The target is a glutaredoxin domain-containing protein from the Bacillus cereus group.

Target sequence: MKEIILYGHDRCPYCVNAKDWLGKNSIPFMMKDTTIKENYDEYVEYKEQGVPLLIVKDLENNTEAKILGFSPDAYAKKLGK

Starting antibody Fv, with heavy (HC) and light (LC) chains each numbered sequentially: VH: EVQLVESGGGLVQPGGSLRLSCAASGFTSSFSVIHWVRQAPGKGLEWVGWIYMGVGSTDYADSVKGRFTISADTSKNTAYLQMNSLRAEDTAVYYCARSFAFFLYWGQGTLVTVSS VL: DIQMTQSPSSLSASVGDRVTITCRASQDISFLLAWYQQKPGKAPKLLIYSADRLESGVPSRFSGSGSGTDFTLTISSLQPEDFATYYCQQDGSDPLTFGQGTKVEIK

The predicted pose of the binder on its target:
């Protein structure tokens, strides 16, 4: 069971592309819009320098991965597509 | 550490052309947004345009549309500002800056002087 | 475009003074405001981001506050090295825009 969170905003083309890719691949995810303060404050604590930021939590193994930026190949590899 | 170094500034006559470079290091440029911002002598900061490096999407301030073109070579982690049809009012220090989720980290700047 | 108006345009203050600079946006920009310091001959340096978050390495005498349209940069005890021009910047809407700057002179 994986929990998937995407941090980003709609004025970022990479964020739009990431959302489109996740949707086209029928991957459920929570969009956390970084123009909302609470979401921005969560995002900053990952200490990454950019958006989109994909967080993939593996609930069975209690592990977490983060992918900075959007790469279809990197997303596909991490998400088993 | 993220570093940005501008180069290519100099003296050019009105109507001339000049290309500026912004060399980036310390991050993967293919996911990055690079802004160009200029400052005329004794004046404030004016946004010029941006590029999303890996995608190649760009946008420009109205004052430079049709005259300036921003491009990138992601293999060199470098953005370019091609300035054509230069006018005296384009005289400024030109900075490149990387955004950190809306906020800017700046290079040192390069001076462009447009005069006869 | 969102117009950013800074107040005052310039000020003179003594070492140790509390200095307040304000920035007003023509539209609601939520928290999407930054403050930059620029010393003569140097590039701007990020001081405050997200309206109220201190950038790493910036002295704690600097603070930011506000949301929506009205924002404030405060220097609690002015030091000689704080002689500079300060700019606010928004990215609540494209294109990003800057205030006209506030020059701080120390006497």
């Amino acid at each position: 069971m994986k929990e998937i969170i995407l941090y980003g905003h709609d004025r970022c083309p990479y964020c739009v592309n990431a959302k489109d890719w996740l949707g086209k691949n029928s991957i459920p995810f929570m969009m956390k819009d970084t123009t909302i303060k609470e979401n921005y404050d969560e995002y900053v604590e990952y200490k990454e320098q950019g958006v989109p930021l994909l967080i993939v939590k593996d609930l069975e193994n209690n592990t977490e991965a983060k992918i900075l930026g959007f790469s279809p190949d990197a997303y596909a590899k991490k998400l088993g597509k | 550490e993220v570093q940005l170094v501008e180069s290519g500034g100099g003296l050019v006559q009105p109507g001339g052309s000049l290309r500026l470079s912004c060399a980036a290091s310390g991050f993967t440029s293919s996911f990055s947004v690079i802004h160009w911002v200029r400052q005329a002598p004794g004046k404030g900061l004016e946004w010029v345009g941006w590029i999303y490096m890996g995608v190649g999407s760009t946008d420009y301030a109205d004052s430079v549309k049709g005259r300036f073109t921003i491009s990138a070579d992601t293999s060199k982690n470098t953005a370019y500002l091609q300035m054509n049809s230069l006018r005296a009012e384009d005289t400024a220090v030109y900075y490149c800056a990387r955004s950190f989720a809306f906020f800017l980290y700046w290079g040192q700047g390069t001076l462009v002087t447009v005069s006869s | 475009d969102i117009q950013m108006t800074q107040s005052p345009s310039s000020l003179s203050a003594s070492v140790g003074d509390r200095v307040t600079i304000t920035c007003r946006a023509s539209q609601d920009i939520s928290f999407l405001l930054a403050w930059y310091q620029q010393k003569p001959g140097k590039a701007p340096k990020l001081l405050i981001y997200s309206a109220d978050r201190l950038e790493s390495g910036v002295p704690s005498r600097f603070s930011g506050s506000g949301s929506g349209t009205d924002f404030t940069l405060t220097i609690s005890s002015l030091q000689p090295e704080d002689f500079a021009t300060y700019y606010c910047q928004q990215d609540g809407s494209d294109p990003l825009t800057f205030g006209q700057g506030t020059k701080v002179e120390i006497k």

All structures and outcomes here are computed predictions, untested by experiment.

## Mutant 1

The short version for HC F31→Y / HC G54→L / LC R53→K: likely no change in binding. HC Y31 trades target Y14 and F70 for L68, while HC L54 adds packing against Y14. In CDR-L2, arginine bridges target D41 and E45, but lysine reaches only D41 and sits near the like-charged K37. Gains and losses may cancel, and the starting design remains the baseline.

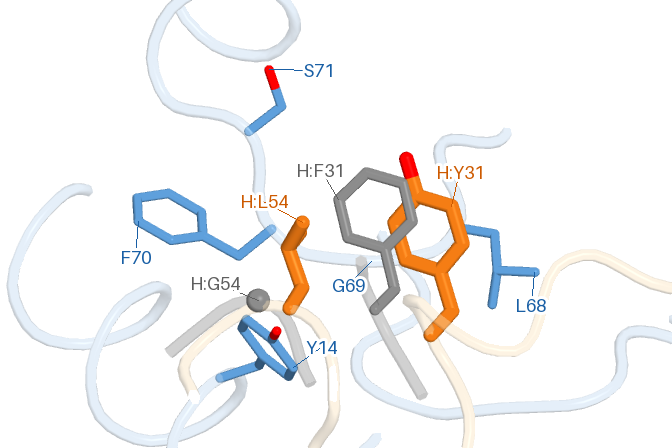
HC F31→Y / HC G54→L near target Y14, L68, G69 and F70, with old side chains gray, new ones orange and target residues blue. Each close-up shows one of several predicted models, with close polar atoms joined by dashes; a bond that most other predictions lack is treated as absent in the text.

## Mutant 2

Carrying LC F31→R / LC L32→A / LC S50→V, the binder is predicted to be far weaker than the baseline. Originally, LC F31 lies against target T35, I36, K37 and Y40, LC L32 meets T35, and LC S50 hydrogen-bonds to K37. The mutant cannot be placed reliably, but lost hydrophobic surface and a positive charge near target K37 are plausible causes.

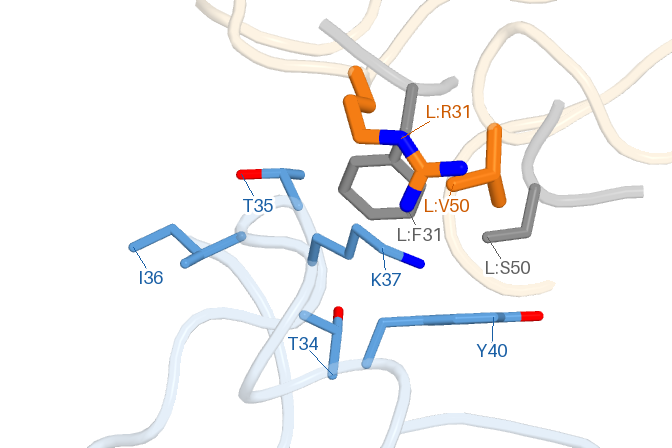
LC F31→R / LC S50→V beside target T35, I36, K37 and Y40.

## Mutant 3

HC R98→L / HC F102→T / LC D94→E reads as a large loss for predicted binding. The old residues provide a hydrogen bond to the target Q49 backbone, CDR-H3 packing against H9, T34 and T35, and a salt bridge to R11, respectively. No dependable binding geometry emerges, though threonine probably cannot replace the ring's broad surface.

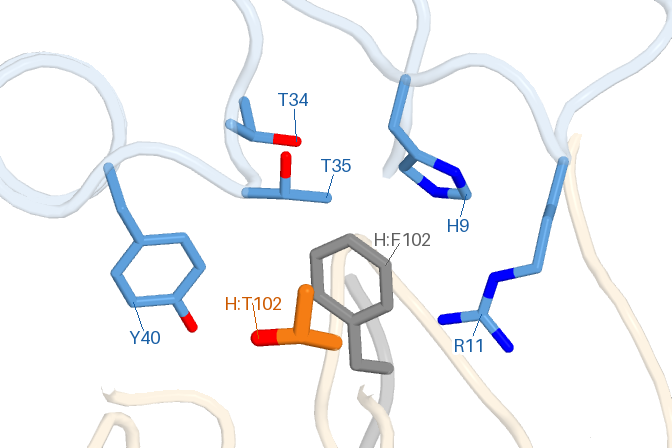
HC F102→T near target H9, T34 and T35.

## Mutant 4

Compared with the baseline, HC Y52→H / HC R98→Y / LC Y49→E shows a gain in predicted affinity. Framework residue LC E49 still rests against target Y40 and adds a hydrogen bond, which suits a carboxylate beside a phenol. The HC A101 backbone also bonds to target H9. These gains may outweigh HC H52 losing target C12 and HC Y98 losing Q49. This mutant becomes the baseline.

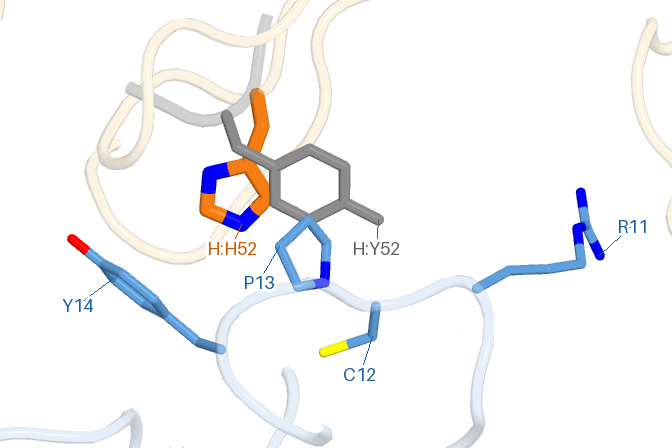
HC Y52→H beside target C12, P13 and Y14.

## Mutant 5

With LC F31→L / LC S50→D, the modelled hold on the target is far looser. Both old residues contact target Y40, and the new contacts are too uncertain to describe. Leucine may cover the T35–Y40 stretch poorly, or aspartate may add too much negative charge near target D41.

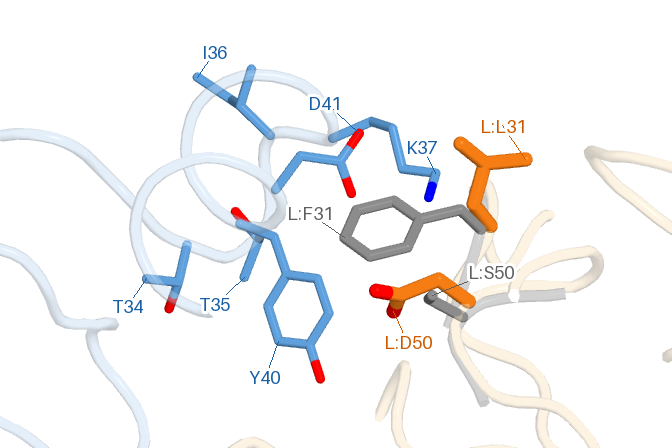
LC F31→L / LC S50→D, overlaid on the baseline pose, near target T35, K37, Y40 and D41.

## Mutant 6

For HC S30→L / HC S32→N in CDR-H1, the prediction is better binding. HC residue 30 only grazes target Y14, before and after. HC S32 has no lasting contact, whereas the longer asparagine hydrogen-bonds to the target Q49 backbone. That bond is a plausible source of the gain, though neither edit is tried alone. Both enter the baseline.

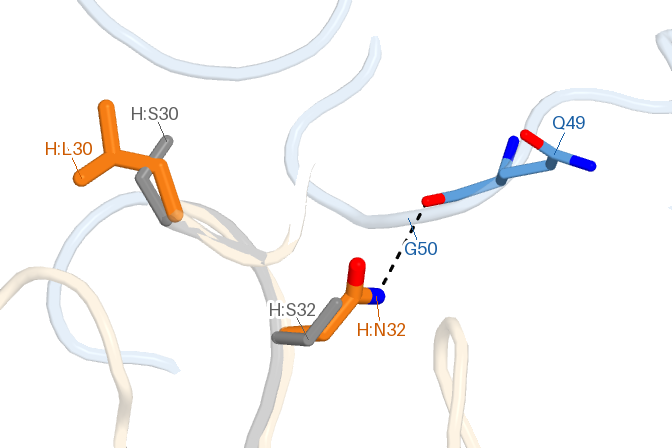
HC S32→N / HC S30→L with target Q49 and G50.

## Mutant 7

Carrying HC N32→T / HC F103→V / LC S50→I, the binder is expected to be much weaker. Threonine loses the bond to target Q49, and valine hardly reaches Y40, which the phenylalanine contacts. HC A101 also loses its links to target H9 and V51. New packing by LC I50 against target K37 apparently cannot compensate.

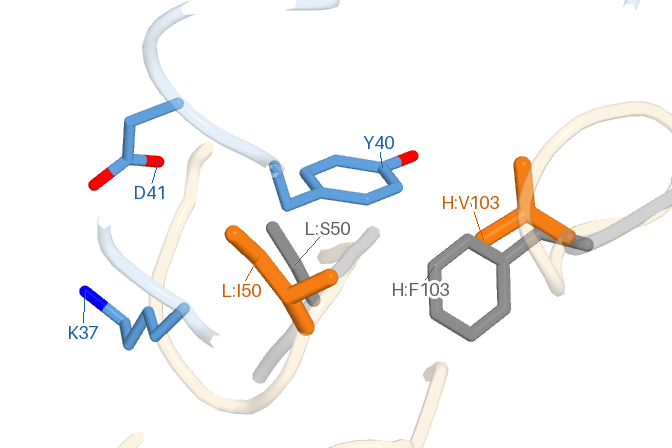
LC S50→I / HC F103→V near target K37, Y40 and D41.

## Mutant 8

HC V33→A / HC M53→L / HC Y98→R amounts to a large computed loss for binding. None of the old residues steadily contacts the target, and the restored arginine only brushes target Q49. Elsewhere, HC N32 loses its bond to Q49, while HC F103 and LC E49 lose packing against target Y40. The edited positions may support the loops indirectly.

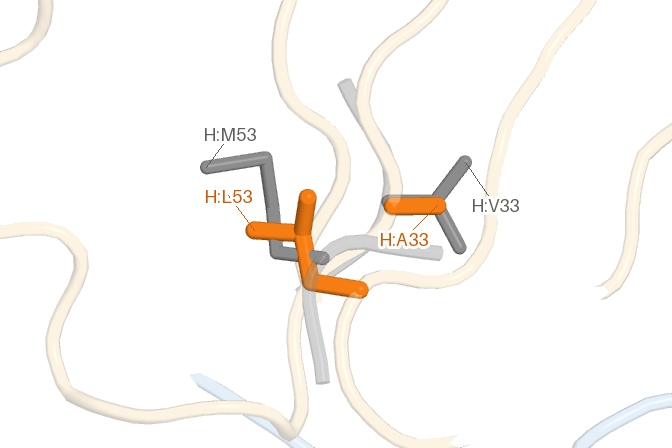
HC M53→L / HC V33→A, with no target residue close enough to draw.

## Mutant 9

Against the baseline, HC F100→Y / LC D52→K / LC S93→Q shows a large drop in predicted affinity. HC residue 100 still meets target Q49, and LC residue 93 stays marginal to R11. The charge reversal, however, removes LC D52's salt bridge to target K37, making it the leading suspect. HC F103 also leaves target Y40.

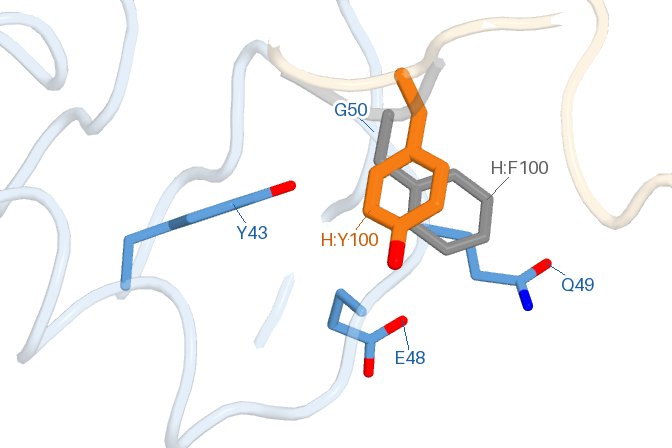
HC F100→Y near target Y43, Q49 and G50.

## Mutant 10

With HC H52→Y / HC S57→K / LC G92→R, the modelled hold is tighter. The restored tyrosine adds target C12 to its contacts with P13 and Y14, and HC K57 reaches P13, which serine does not. LC R92 forms a backbone hydrogen bond with target R11, as HC G54 and V55 do with Y14. Fuller coverage of this stretch seems to outweigh losing the HC N32 bond to target Q49 and HC F103's contact with Y40. All three edits join the baseline.

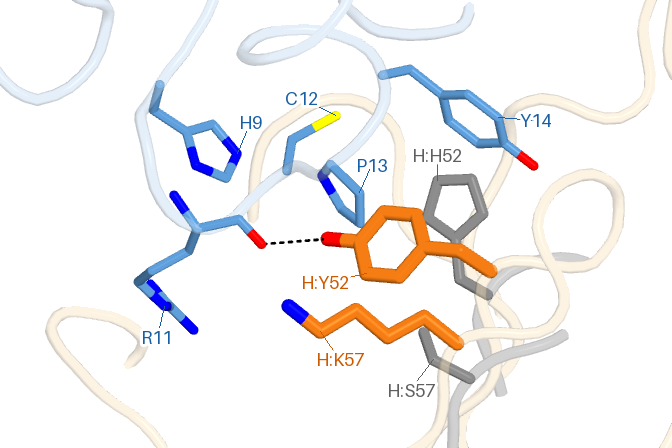
HC H52→Y / HC S57→K around target C12, P13 and Y14.

## Mutant 11

In short, HC M53→Y / HC V55→W / LC E49→L likely worsens binding. HC residue 53 stays peripheral, while tryptophan extends beyond target Y14 to P13 and N17. Yet HC G54 loses its bond to target Y14, and leucine cannot hydrogen-bond to Y40 as glutamate does. Added bulk appears a poor exchange for these polar links.

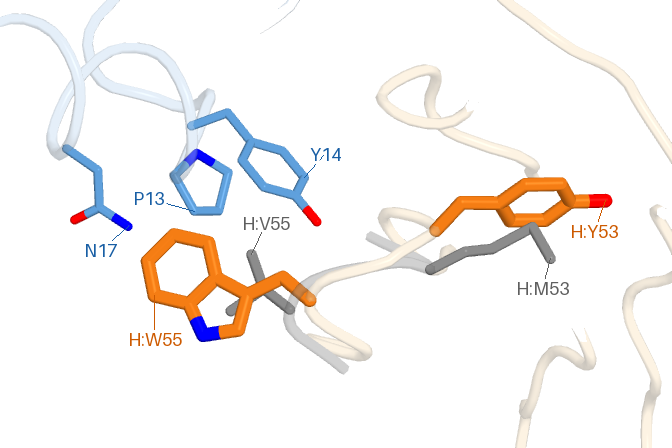
HC V55→W / HC M53→Y near target P13, Y14 and N17.

## Mutant 12

Carrying HC F100→L / LC L96→I, the binder is predicted to match the baseline, which stays in place. Leucine lies against target Q49 as phenylalanine does, and LC residue 96 only skims R11 in either form. The Q49 contact seems not to need a ring.

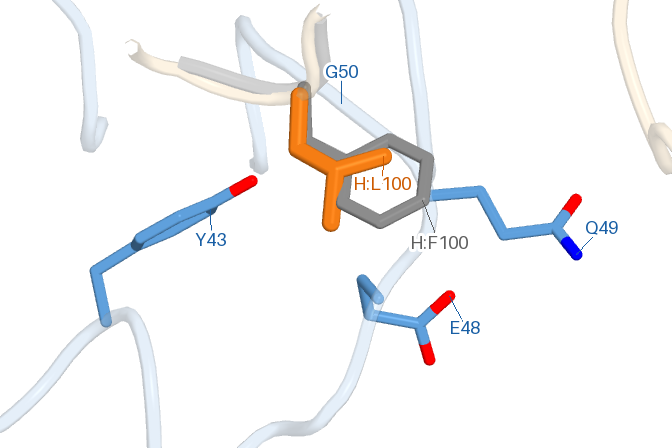
HC F100→L near target Y43, Q49 and G50.

## Mutant 13

HC N32→H / HC F100→L / LC D94→Q comes out as a loss for predicted binding. HC L100 is tolerated in mutant 12, and HC residue 32 remains marginal. Suspicion therefore falls on neutral LC Q94, which gives up the salt bridge to target R11. LC R92's bond to R11 disappears too.

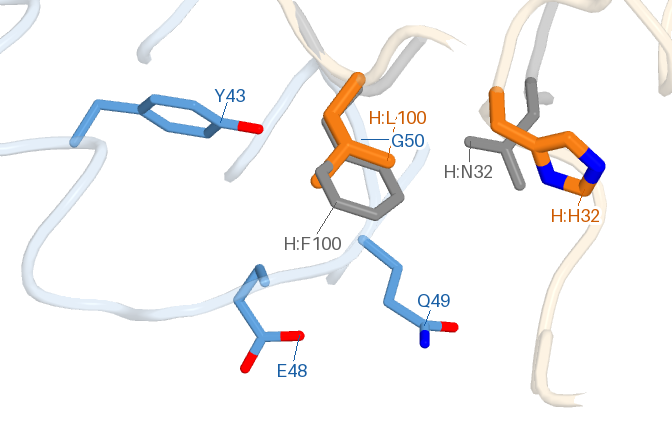
HC F100→L / HC N32→H near target Q49 and G50.

## Mutant 14

Relative to the baseline, HC F100→T / LC S93→D shows essentially no change in computed affinity and is not kept. Even threonine maintains contact with target Q49. LC D93 hardly meets target R11, so its charge earns no salt bridge.

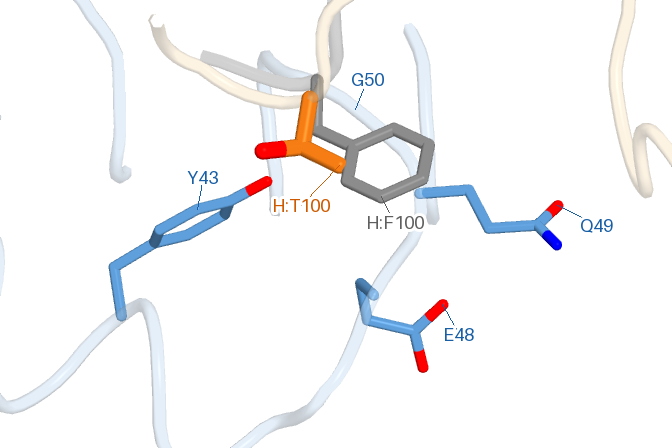
HC F100→T near target Y43, Q49 and G50.

## Mutant 15

With HC N32→A / LC E49→Y, the predicted hold is looser. HC A32 swaps slight contact with target Q49 and G50 for a backbone bond to Y14. Tyrosine adds contact with target V44 but forfeits the Y40 hydrogen bond, and HC A101 loses target H9 and V51. Together with mutants 4 and 11, this suggests that glutamate suits LC position 49.

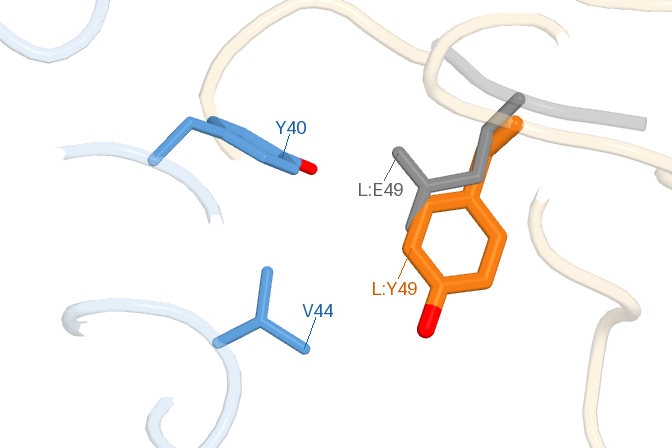
LC E49→Y beside target Y40 and V44.

## Mutant 16

For HC Y52→R / LC R92→K / LC D94→G, the prediction is far worse binding. HC R52 bonds to the target R11 backbone but abandons C12 and Y14. LC K92 keeps its backbone bond, while glycine removes the salt bridge to target R11. Losing both the ring and the acid probably undermines this patch.

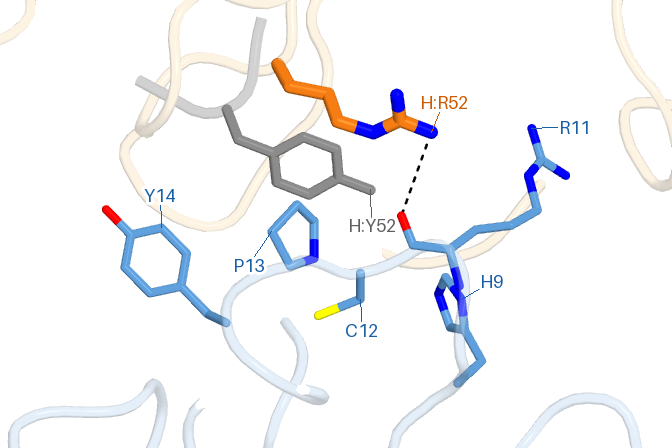
HC Y52→R near target R11, C12, P13 and Y14.

## What the target wants

Mutant 10 is the best design, predicted to bind far better than the start. It carries HC S30→L / HC S32→N / HC S57→K / HC R98→Y / LC Y49→E / LC G92→R.

Final sequence: VH: EVQLVESGGGLVQPGGSLRLSCAASGFTSLFNVIHWVRQAPGKGLEWVGWIYMGVGKTDYADSVKGRFTISADTSKNTAYLQMNSLRAEDTAVYYCAYSFAFFLYWGQGTLVTVSS VL: DIQMTQSPSSLSASVGDRVTITCRASQDISFLLAWYQQKPGKAPKLLIESADRLESGVPSRFSGSGSGTDFTLTISSLQPEDFATYYCQQDRSDPLTFGQGTKVEIK

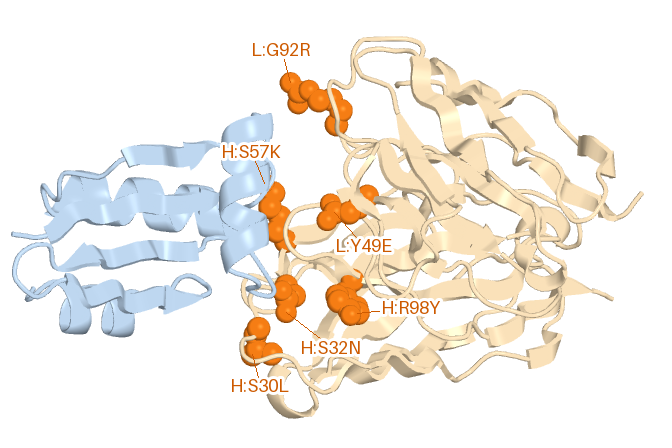
The final complex, with the target pale blue, the binder pale orange and side chains that differ from the start as orange spheres.

Most edits come in groups, so individual preferences are inferences. Around target C12, P13 and Y14, the predictions favor aromatic cover from HC Y52 and F31, supported by HC K57 and backbone bonds from HC G54 and V55. Target R11 is best met by the acids LC D91 and D94, with a backbone bond from LC R92.

Across target H9 and T34–Y40, the predictions favor the rings of HC F102 and LC F31, a backbone bond from HC A101, and a small LC S50. LC E49 hydrogen-bonds to target Y40, while LC R53 spans the acidic D41 and E45. HC position 100, facing target Q49, tolerates leucine or threonine.

The predictions discourage removing those rings, neutralizing LC D94, placing positive charge near target K37, and assuming that residues without target contacts are free to change.